# Minibinder substitutions against Protein takeout

The target is Protein takeout from Obtectomera, possibly a single domain of it.

Target sequence: MPSSILFSVNLVVKHELIGEPVERDGHTYMRMRDYRVKFVPKRVLLHFSNLFNGDKRLGDQMNLFLNENSDLVFNELKESYEKSLSSVFQDVTNKIFNSVPMNKIFPEDE

Starting binder sequence: VATISRDKGDIRITFDFDADDDFVSLLVFALAFRRDPREAVRRAFRAAVRRSDDGAFSVFLRLMVAVPFDGDDDNYDDIVREFFRD

A model of the two together, with the target as the first chain:
Amino acid sequence: MPSSILFSVNLVVKHELIGEPVERDGHTYMRMRDYRVKFVPKRVLLHFSNLFNGDKRLGDQMNLFLNENSDLVFNELKESYEKSLSSVFQDVTNKIFNSVPMNKIFPEDE
Amino acid sequence: VATISRDKGDIRITFDFDADDDFVSLLVFALAFRRDPREAVRRAFRAAVRRSDDGAFSVFLRLMVAVPFDGDDDNYDDIVREFFRD
Repeated sequence: MPSSILFSVNLVVKHELIGEPVERDGHTYMRMRDYRVKFVPKRVLLHFSNLFNGDKRLGDQMNLFLNENSDLVFNELKESYEKSLSSVFQDVTNKIFNSVPMNKIFPEDE
Repeated sequence: VATISRDKGDIRITFDFDADDDFVSLLVFALAFRRDPREAVRRAFRAAVRRSDDGAFSVFLRLMVAVPFDGDDDNYDDIVREFFRD
């Protein structure tokens, strides 16, 4: 059982906001329904500490194997962070988009 | 680059942050997120504002930096109103 997990990653964070238009007082607002966050790693380096009750030989071998499969390992672990960020961003964007018409948030000058 | 589209009555907005450019790597973000999630998010958007030349998206990014995330009953409407006075 690992005591800690360290990541060293370069990644793209993709954001997707989905909502519906709400017409109010002659202005269009967006009611946020879903804010999705996805981590897309470019490079992942992993280190799990204290594997195999601190057996250095077995722990070092396992970390080498895990780093050979680092994309797969990262994809299994990332989901909880994505969900937490999606929740935070959805709360904040709902407050903004309910208060500000879309044409002030995204001006139509182009 | 941000994209706004309308599809089947929905509004869909997509954009990407490159973590190398926005000081948001998974490791750095995870550590900051555990200590202060609101500050980590603010730092990520502040970096995005500095790197963005997209006029259509810059107001959104600056709003995400300016608005507090804590959910208190403070003067949220006043904060938003003051943002647009400048």

All structures and binding changes come from a computational model, not from laboratory measurement.

## The paired strands and neighbouring helices

Step 1 changes binder alanine 19 to valine, phenylalanine 29 to serine, valine 41 to glutamine and methionine 64 to threonine. The design is far less likely to bind, by the model, and is discarded. It has no reliable placement on the target. Val41 and Met64 both lay against target Phe89, so polar replacements may suit that greasy surface poorly.

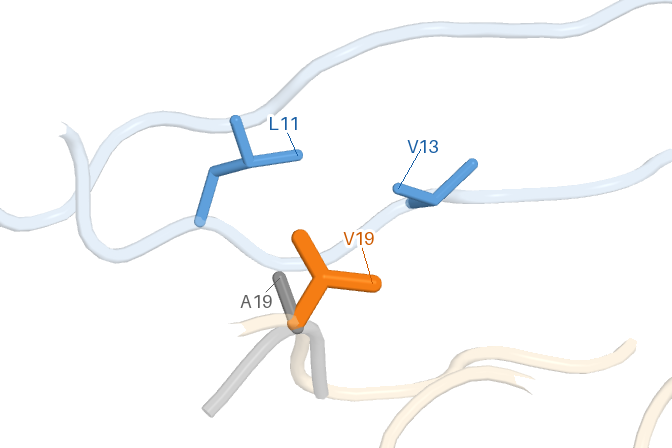
Alanine 19 to valine near target Leu11 and Val13, with the old side chain gray, the new one orange and target residues blue. Each close-up shows one of several predicted models, with close polar atoms joined by dashes; only those that persist from model to model count as bonds in the text.

Step 2 changes phenylalanine 17 to leucine and aspartate 53 to arginine. Predicted binding is tighter, and this becomes the parent sequence. Leu17 keeps the backbone hydrogen bond to target Val13 but no longer packs against it. Binder Phe23 now does, perhaps using the freed space. Position 53 has no stable target contact in either form.

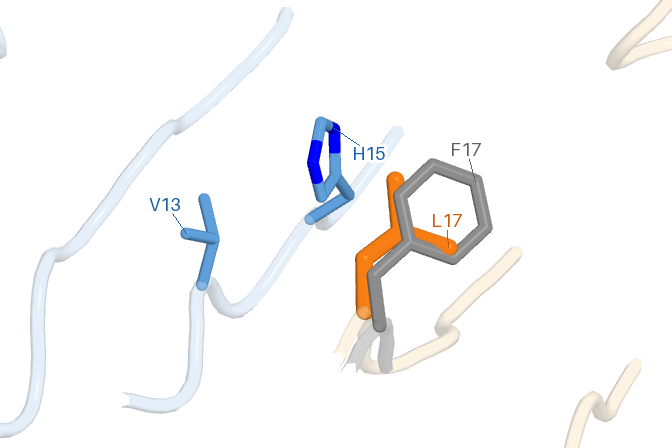
Phenylalanine 17 to leucine beside target Val13 and His15.

Step 3 changes isoleucine 11 to tyrosine, leucine 27 to asparagine, valine 28 to isoleucine and phenylalanine 60 to leucine. Binding is predicted to be much weaker, so the parent stays. The model cannot settle on a binding position. All the original residues touched hydrophobic target side chains, including Met30 and Met102 for Ile11 and Phe106 for Phe60, so disrupted packing is plausible.

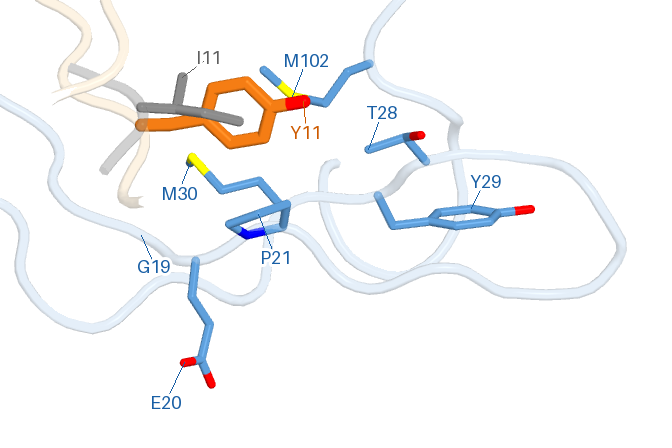
Isoleucine 11 to tyrosine near target Pro21, Met30 and Met102.

Step 4 changes aspartate 10 to glutamate, alanine 44 to tyrosine, valine 59 to arginine and phenylalanine 84 to tyrosine. The result is more likely to bind, by the model, and is carried forward. Where alanine made no lasting contact, Tyr44 reaches target Val13 and Phe89 and hydrogen-bonds to His15. Glu10 adds target Ile18 and Tyr84 adds Ile105. Together these gains may outweigh Arg59's loss of packing on target Ile105 and Pro107.

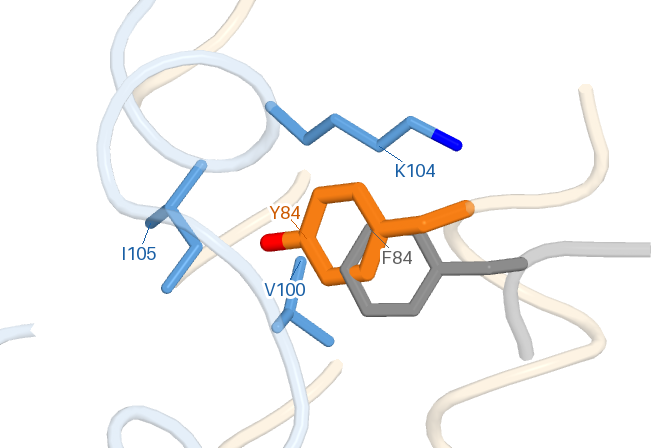
Phenylalanine 84 to tyrosine beside target Val100, Lys104 and Ile105.

## The surface around target Phe106

Step 5 changes isoleucine 4 to valine and phenylalanine 29 to arginine. The pair is predicted to bind more tightly and enters the parent sequence. Val4 rests on target Phe106 as isoleucine did, and position 29 stays off the interface. The substituted residues' own contacts do not explain the gain, although binder Ala2 now also meets Phe106.

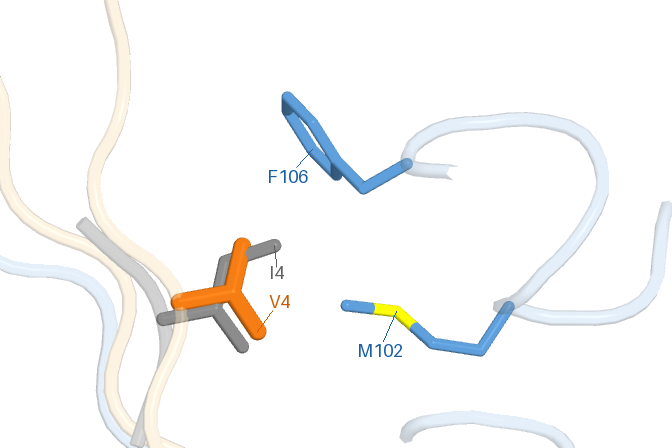
Isoleucine 4 to valine near target Met102 and Phe106.

Step 6 changes glutamate 10 to arginine, arginine 12 to lysine, phenylalanine 60 to tyrosine and tyrosine 84 to histidine. Predicted binding weakens, and the set is dropped. Arg10 turns a salt bridge with target Arg33 into a meeting of like charges. Lys12 loses target Ile18, and His84 loses Val100 and Ile105. Tyr60's new hydrogen bond to target Thr93 apparently cannot compensate.

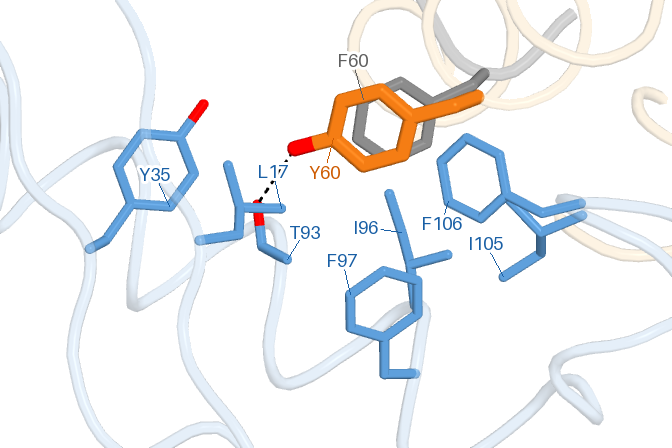
Phenylalanine 60 to tyrosine among target Thr93, Phe97, Ile105 and Phe106.

Step 7 changes isoleucine 11 to serine, phenylalanine 23 to tyrosine, phenylalanine 69 to tyrosine and tyrosine 84 to phenylalanine. By the model, this variant is less likely to bind, and it is set aside. The small, polar Ser11 keeps its backbone bond but gives up target Pro21 and Met102. Tyr69 loses target Val88 and Phe84 loses Ile105, so thinner hydrophobic packing is a likely cause.

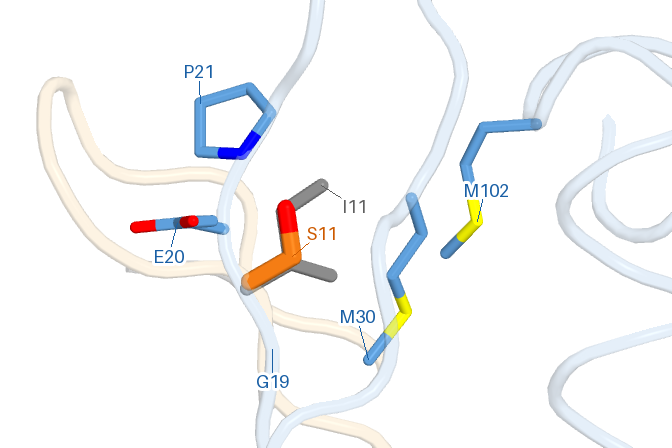
Isoleucine 11 to serine near target Pro21, Met30 and Met102.

Step 8 changes arginine 6 to lysine, glutamate 10 to leucine, isoleucine 13 to tyrosine and proline 68 to tyrosine. The model predicts far weaker binding, leaving the parent in place. Salt bridges from position 6 to target Glu108 and from position 10 to Arg33 disappear. Ile13 nestled among target Leu17, Met30, Phe97, Met102 and Phe106, whereas tyrosine packs only against Phe106, suggesting that its ring fits poorly.

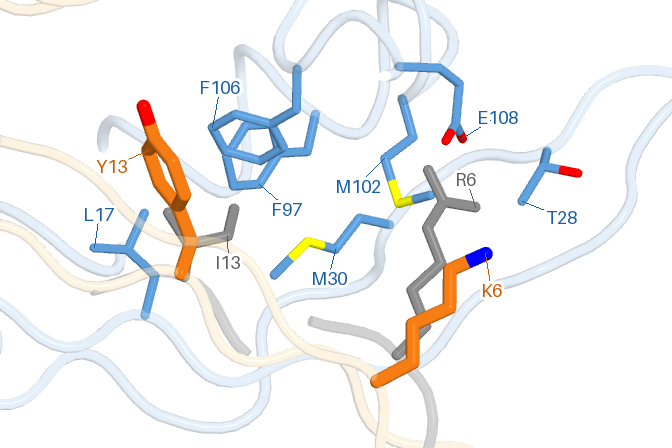
Isoleucine 13 to tyrosine and arginine 6 to lysine, with target Met30, Phe97, Phe106 and Glu108.

## The target's edge strand and long helix

Step 9 changes leucine 17 to methionine, phenylalanine 23 to valine, leucine 27 to valine and tyrosine 44 to phenylalanine. This combination is much less likely to bind, by the model, and is not kept. Met17 picks up target His15, but Phe44, lacking a hydroxyl, loses its hydrogen bond to that residue. The shorter Val27 no longer reaches target Phe39 or Tyr81. Either loss could contribute.

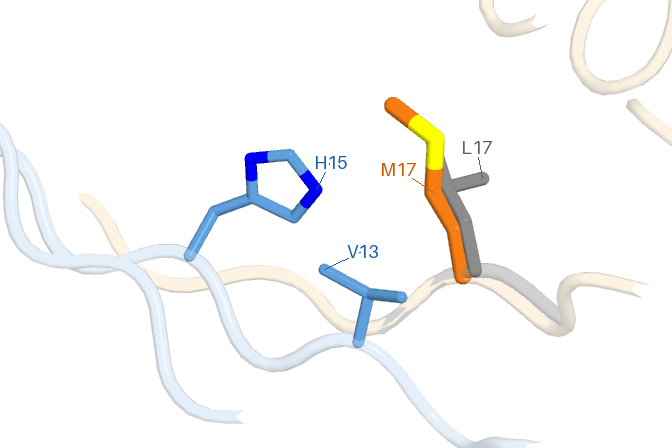
Leucine 17 to methionine beside target Val13 and His15.

Step 10 changes glycine 9 to glutamate, threonine 14 to arginine, alanine 32 to glutamine and tyrosine 76 to isoleucine. The design is predicted to bind more tightly and becomes the parent sequence. Arg14 forms a salt bridge with target Glu16, which neutral threonine could only touch. Ile76 preserves contact with target Lys95, while positions 9 and 32 remain peripheral. Binder Asp86 also pairs with target Lys104, so better charge matching may underlie the gain.

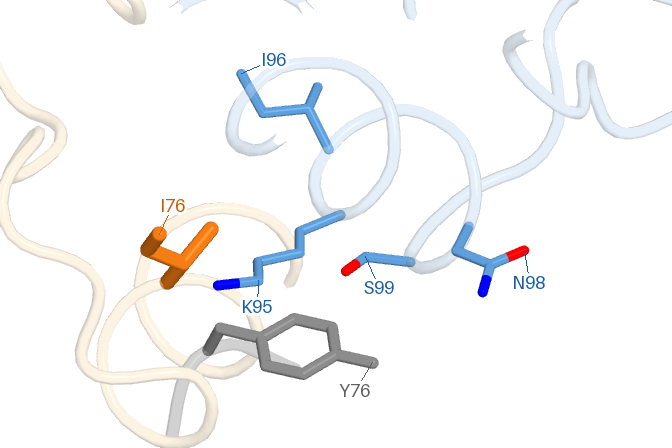
Tyrosine 76 to isoleucine near target Lys95, Ile96 and Ser99.

Step 11 changes aspartate 7 to serine, aspartate 16 to glycine, aspartate 20 to isoleucine and phenylalanine 60 to tyrosine. Predicted binding is about the same, and the parent is retained. Gly16 forfeits the salt bridge to target Lys14, while Tyr60 adds contact with Phe97. These effects may cancel, or both may be small.

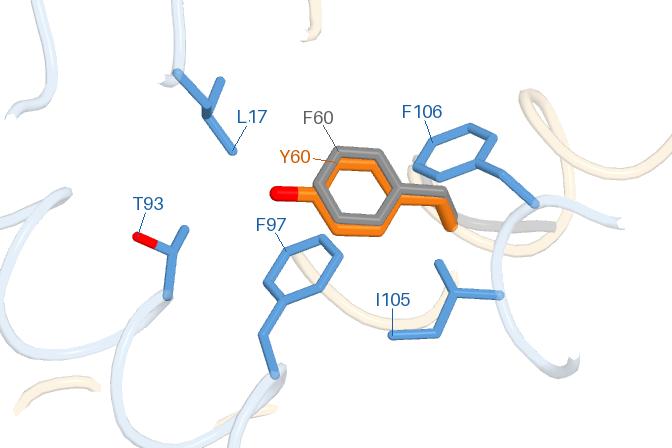
Phenylalanine 60 to tyrosine near target Phe97, Ile105 and Phe106.

## Loop contacts and charged partners

Step 12 changes alanine 19 to valine and alanine 56 to arginine. The variant is predicted to bind more weakly and is discarded. Val19 adds target Val13 and Arg56 lies against Pro107, so local contacts do not explain the decline. Elsewhere, binder Phe15 loses target Leu17 and Phe69 loses Val88 and Phe89, possibly reflecting a shifted fit.

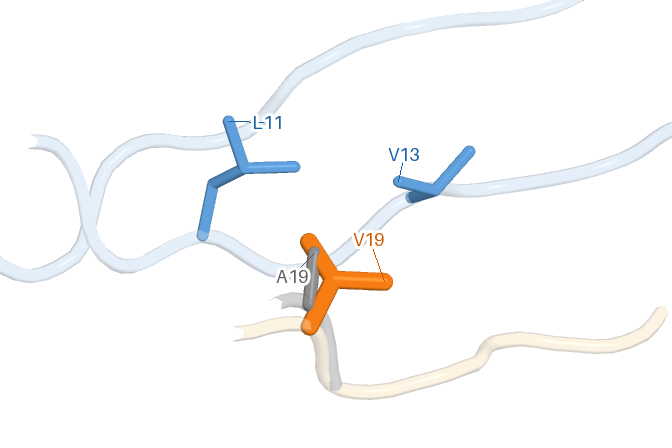
Alanine 19 to valine beside target Leu11 and Val13.

Step 13 changes aspartate 73 to glutamate and asparagine 75 to aspartate. The modelled likelihood of binding barely moves, so the parent stands. Position 73 trades a salt bridge with target Lys95 for a hydrogen bond to Asn98, and position 75 remains without a stable partner.

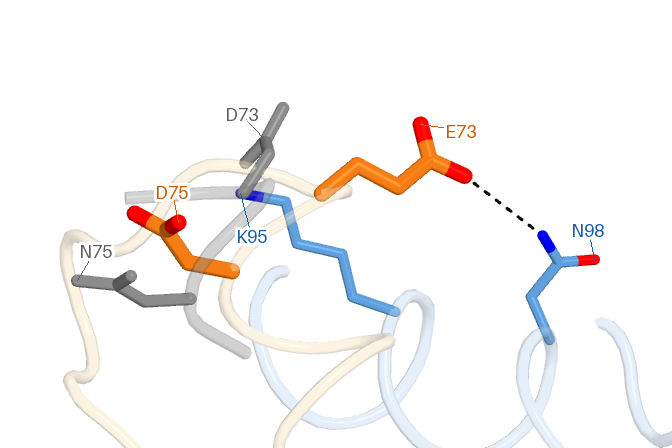
Aspartate 73 to glutamate and asparagine 75 to aspartate, with target Lys95 and Asn98.

Step 14 changes arginine 6 to isoleucine and alanine 19 to valine. Predicted binding is far weaker, and neither is kept. Ile6 touches target Met102 but cannot form the salt bridge to Glu108. Val19 makes the same contacts as in step 12, so the steeper decline suggests, without proving, that Arg6 matters.

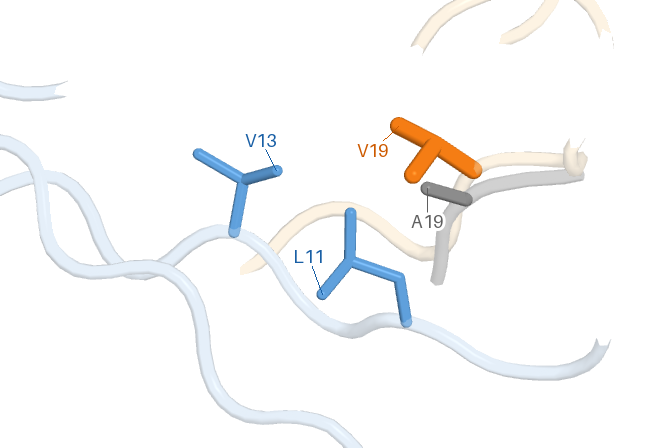
Alanine 19 to valine, with target Leu11 and Val13.

Step 15 changes valine 4 to isoleucine, arginine 6 to lysine, phenylalanine 15 to leucine and tyrosine 44 to proline. The model finds binding far less likely, and the parent stays. Ile4 still meets target Phe106, but Lys6 misses Glu108 despite its positive charge. Leu15 loses packing on target His15 and Leu17. Pro44 loses the tyrosine's contacts and may also distort its own helix.

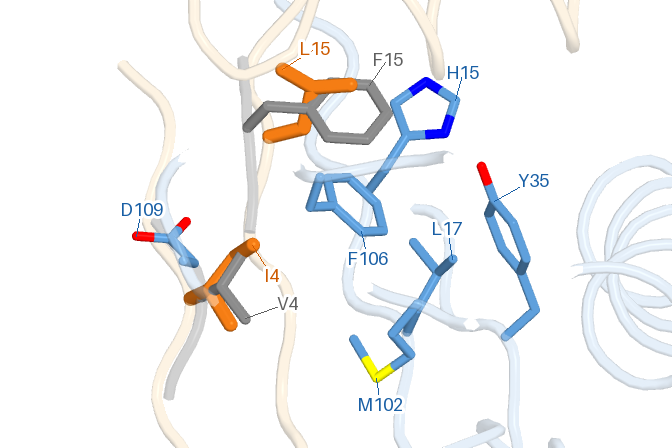
Phenylalanine 15 to leucine and valine 4 to isoleucine, with target His15, Leu17 and Phe106.

Step 16 changes aspartate 20 to threonine and aspartate 73 to glutamate. Predicted binding is essentially unchanged, and the pair is not adopted. Position 20 only grazes target Val9 in either form. Glu73 touches target Lys95 without a salt bridge, again suggesting that this pairing is dispensable.

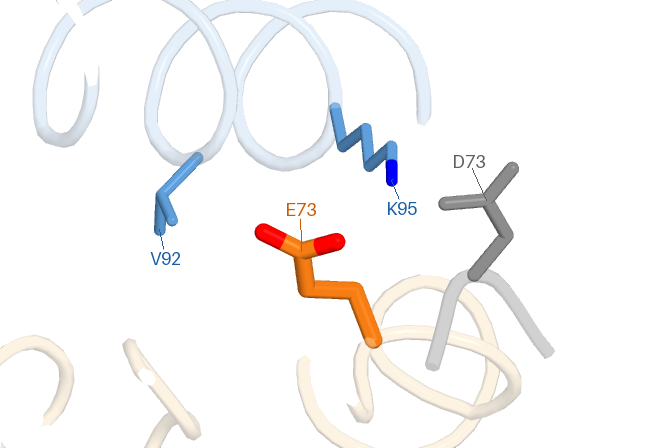
Aspartate 73 to glutamate near target Val92 and Lys95.

## The complete interface

The best design comes from step 10 and carries the substitutions of steps 2, 4, 5 and 10. It is predicted to bind far more tightly than the starting binder, with a confidently modelled interface.

Final binder sequence: VATVSRDKEEIRIRFDLDADDDFVSLLVRALQFRRDPREAVRRYFRAAVRRSRDGAFSRFLRLMVAVPFDGDDDNIDDIVREFYRD

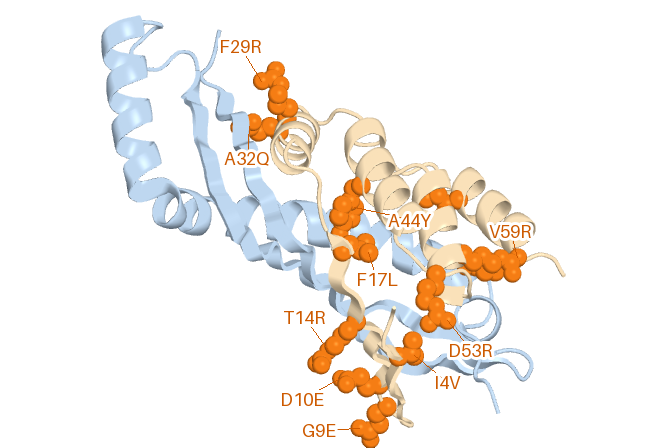
The final complex, with the target pale blue, the binder pale orange and side chains that differ from the start as orange spheres.

Because substitutions were made in groups, individual preferences are inferences. The predictions favor a binder that pairs its backbone with the target strand from Leu11 to Gly19. Along that pairing they favor isoleucine at binder positions 11 and 13, facing target Met30 and Met102, followed by Phe15, Leu17 and a small Ala19.

The neighbouring target surface calls for hydrophobic cover: binder Val41, Phe45 and Phe69 on target Phe89, Leu27 on Leu85, Met64 on Thr93, and an aromatic ring at position 60 on Ile105 and Phe106. Tyrosine is favored at position 44, where it hydrogen-bonds to target His15, and at position 84, where it reaches Ile105. Arginine at positions 6, 12 and 14 complements target Glu108 and Glu16, while binder positions 20, 73 and 75 appear tolerant.

The predictions discourage replacing binder Arg6, even with lysine, or putting tyrosine or serine in place of the strand isoleucines. They also weigh against valine at position 19, removing the hydroxyl at position 44, and a positive charge at position 10 opposite target Arg33.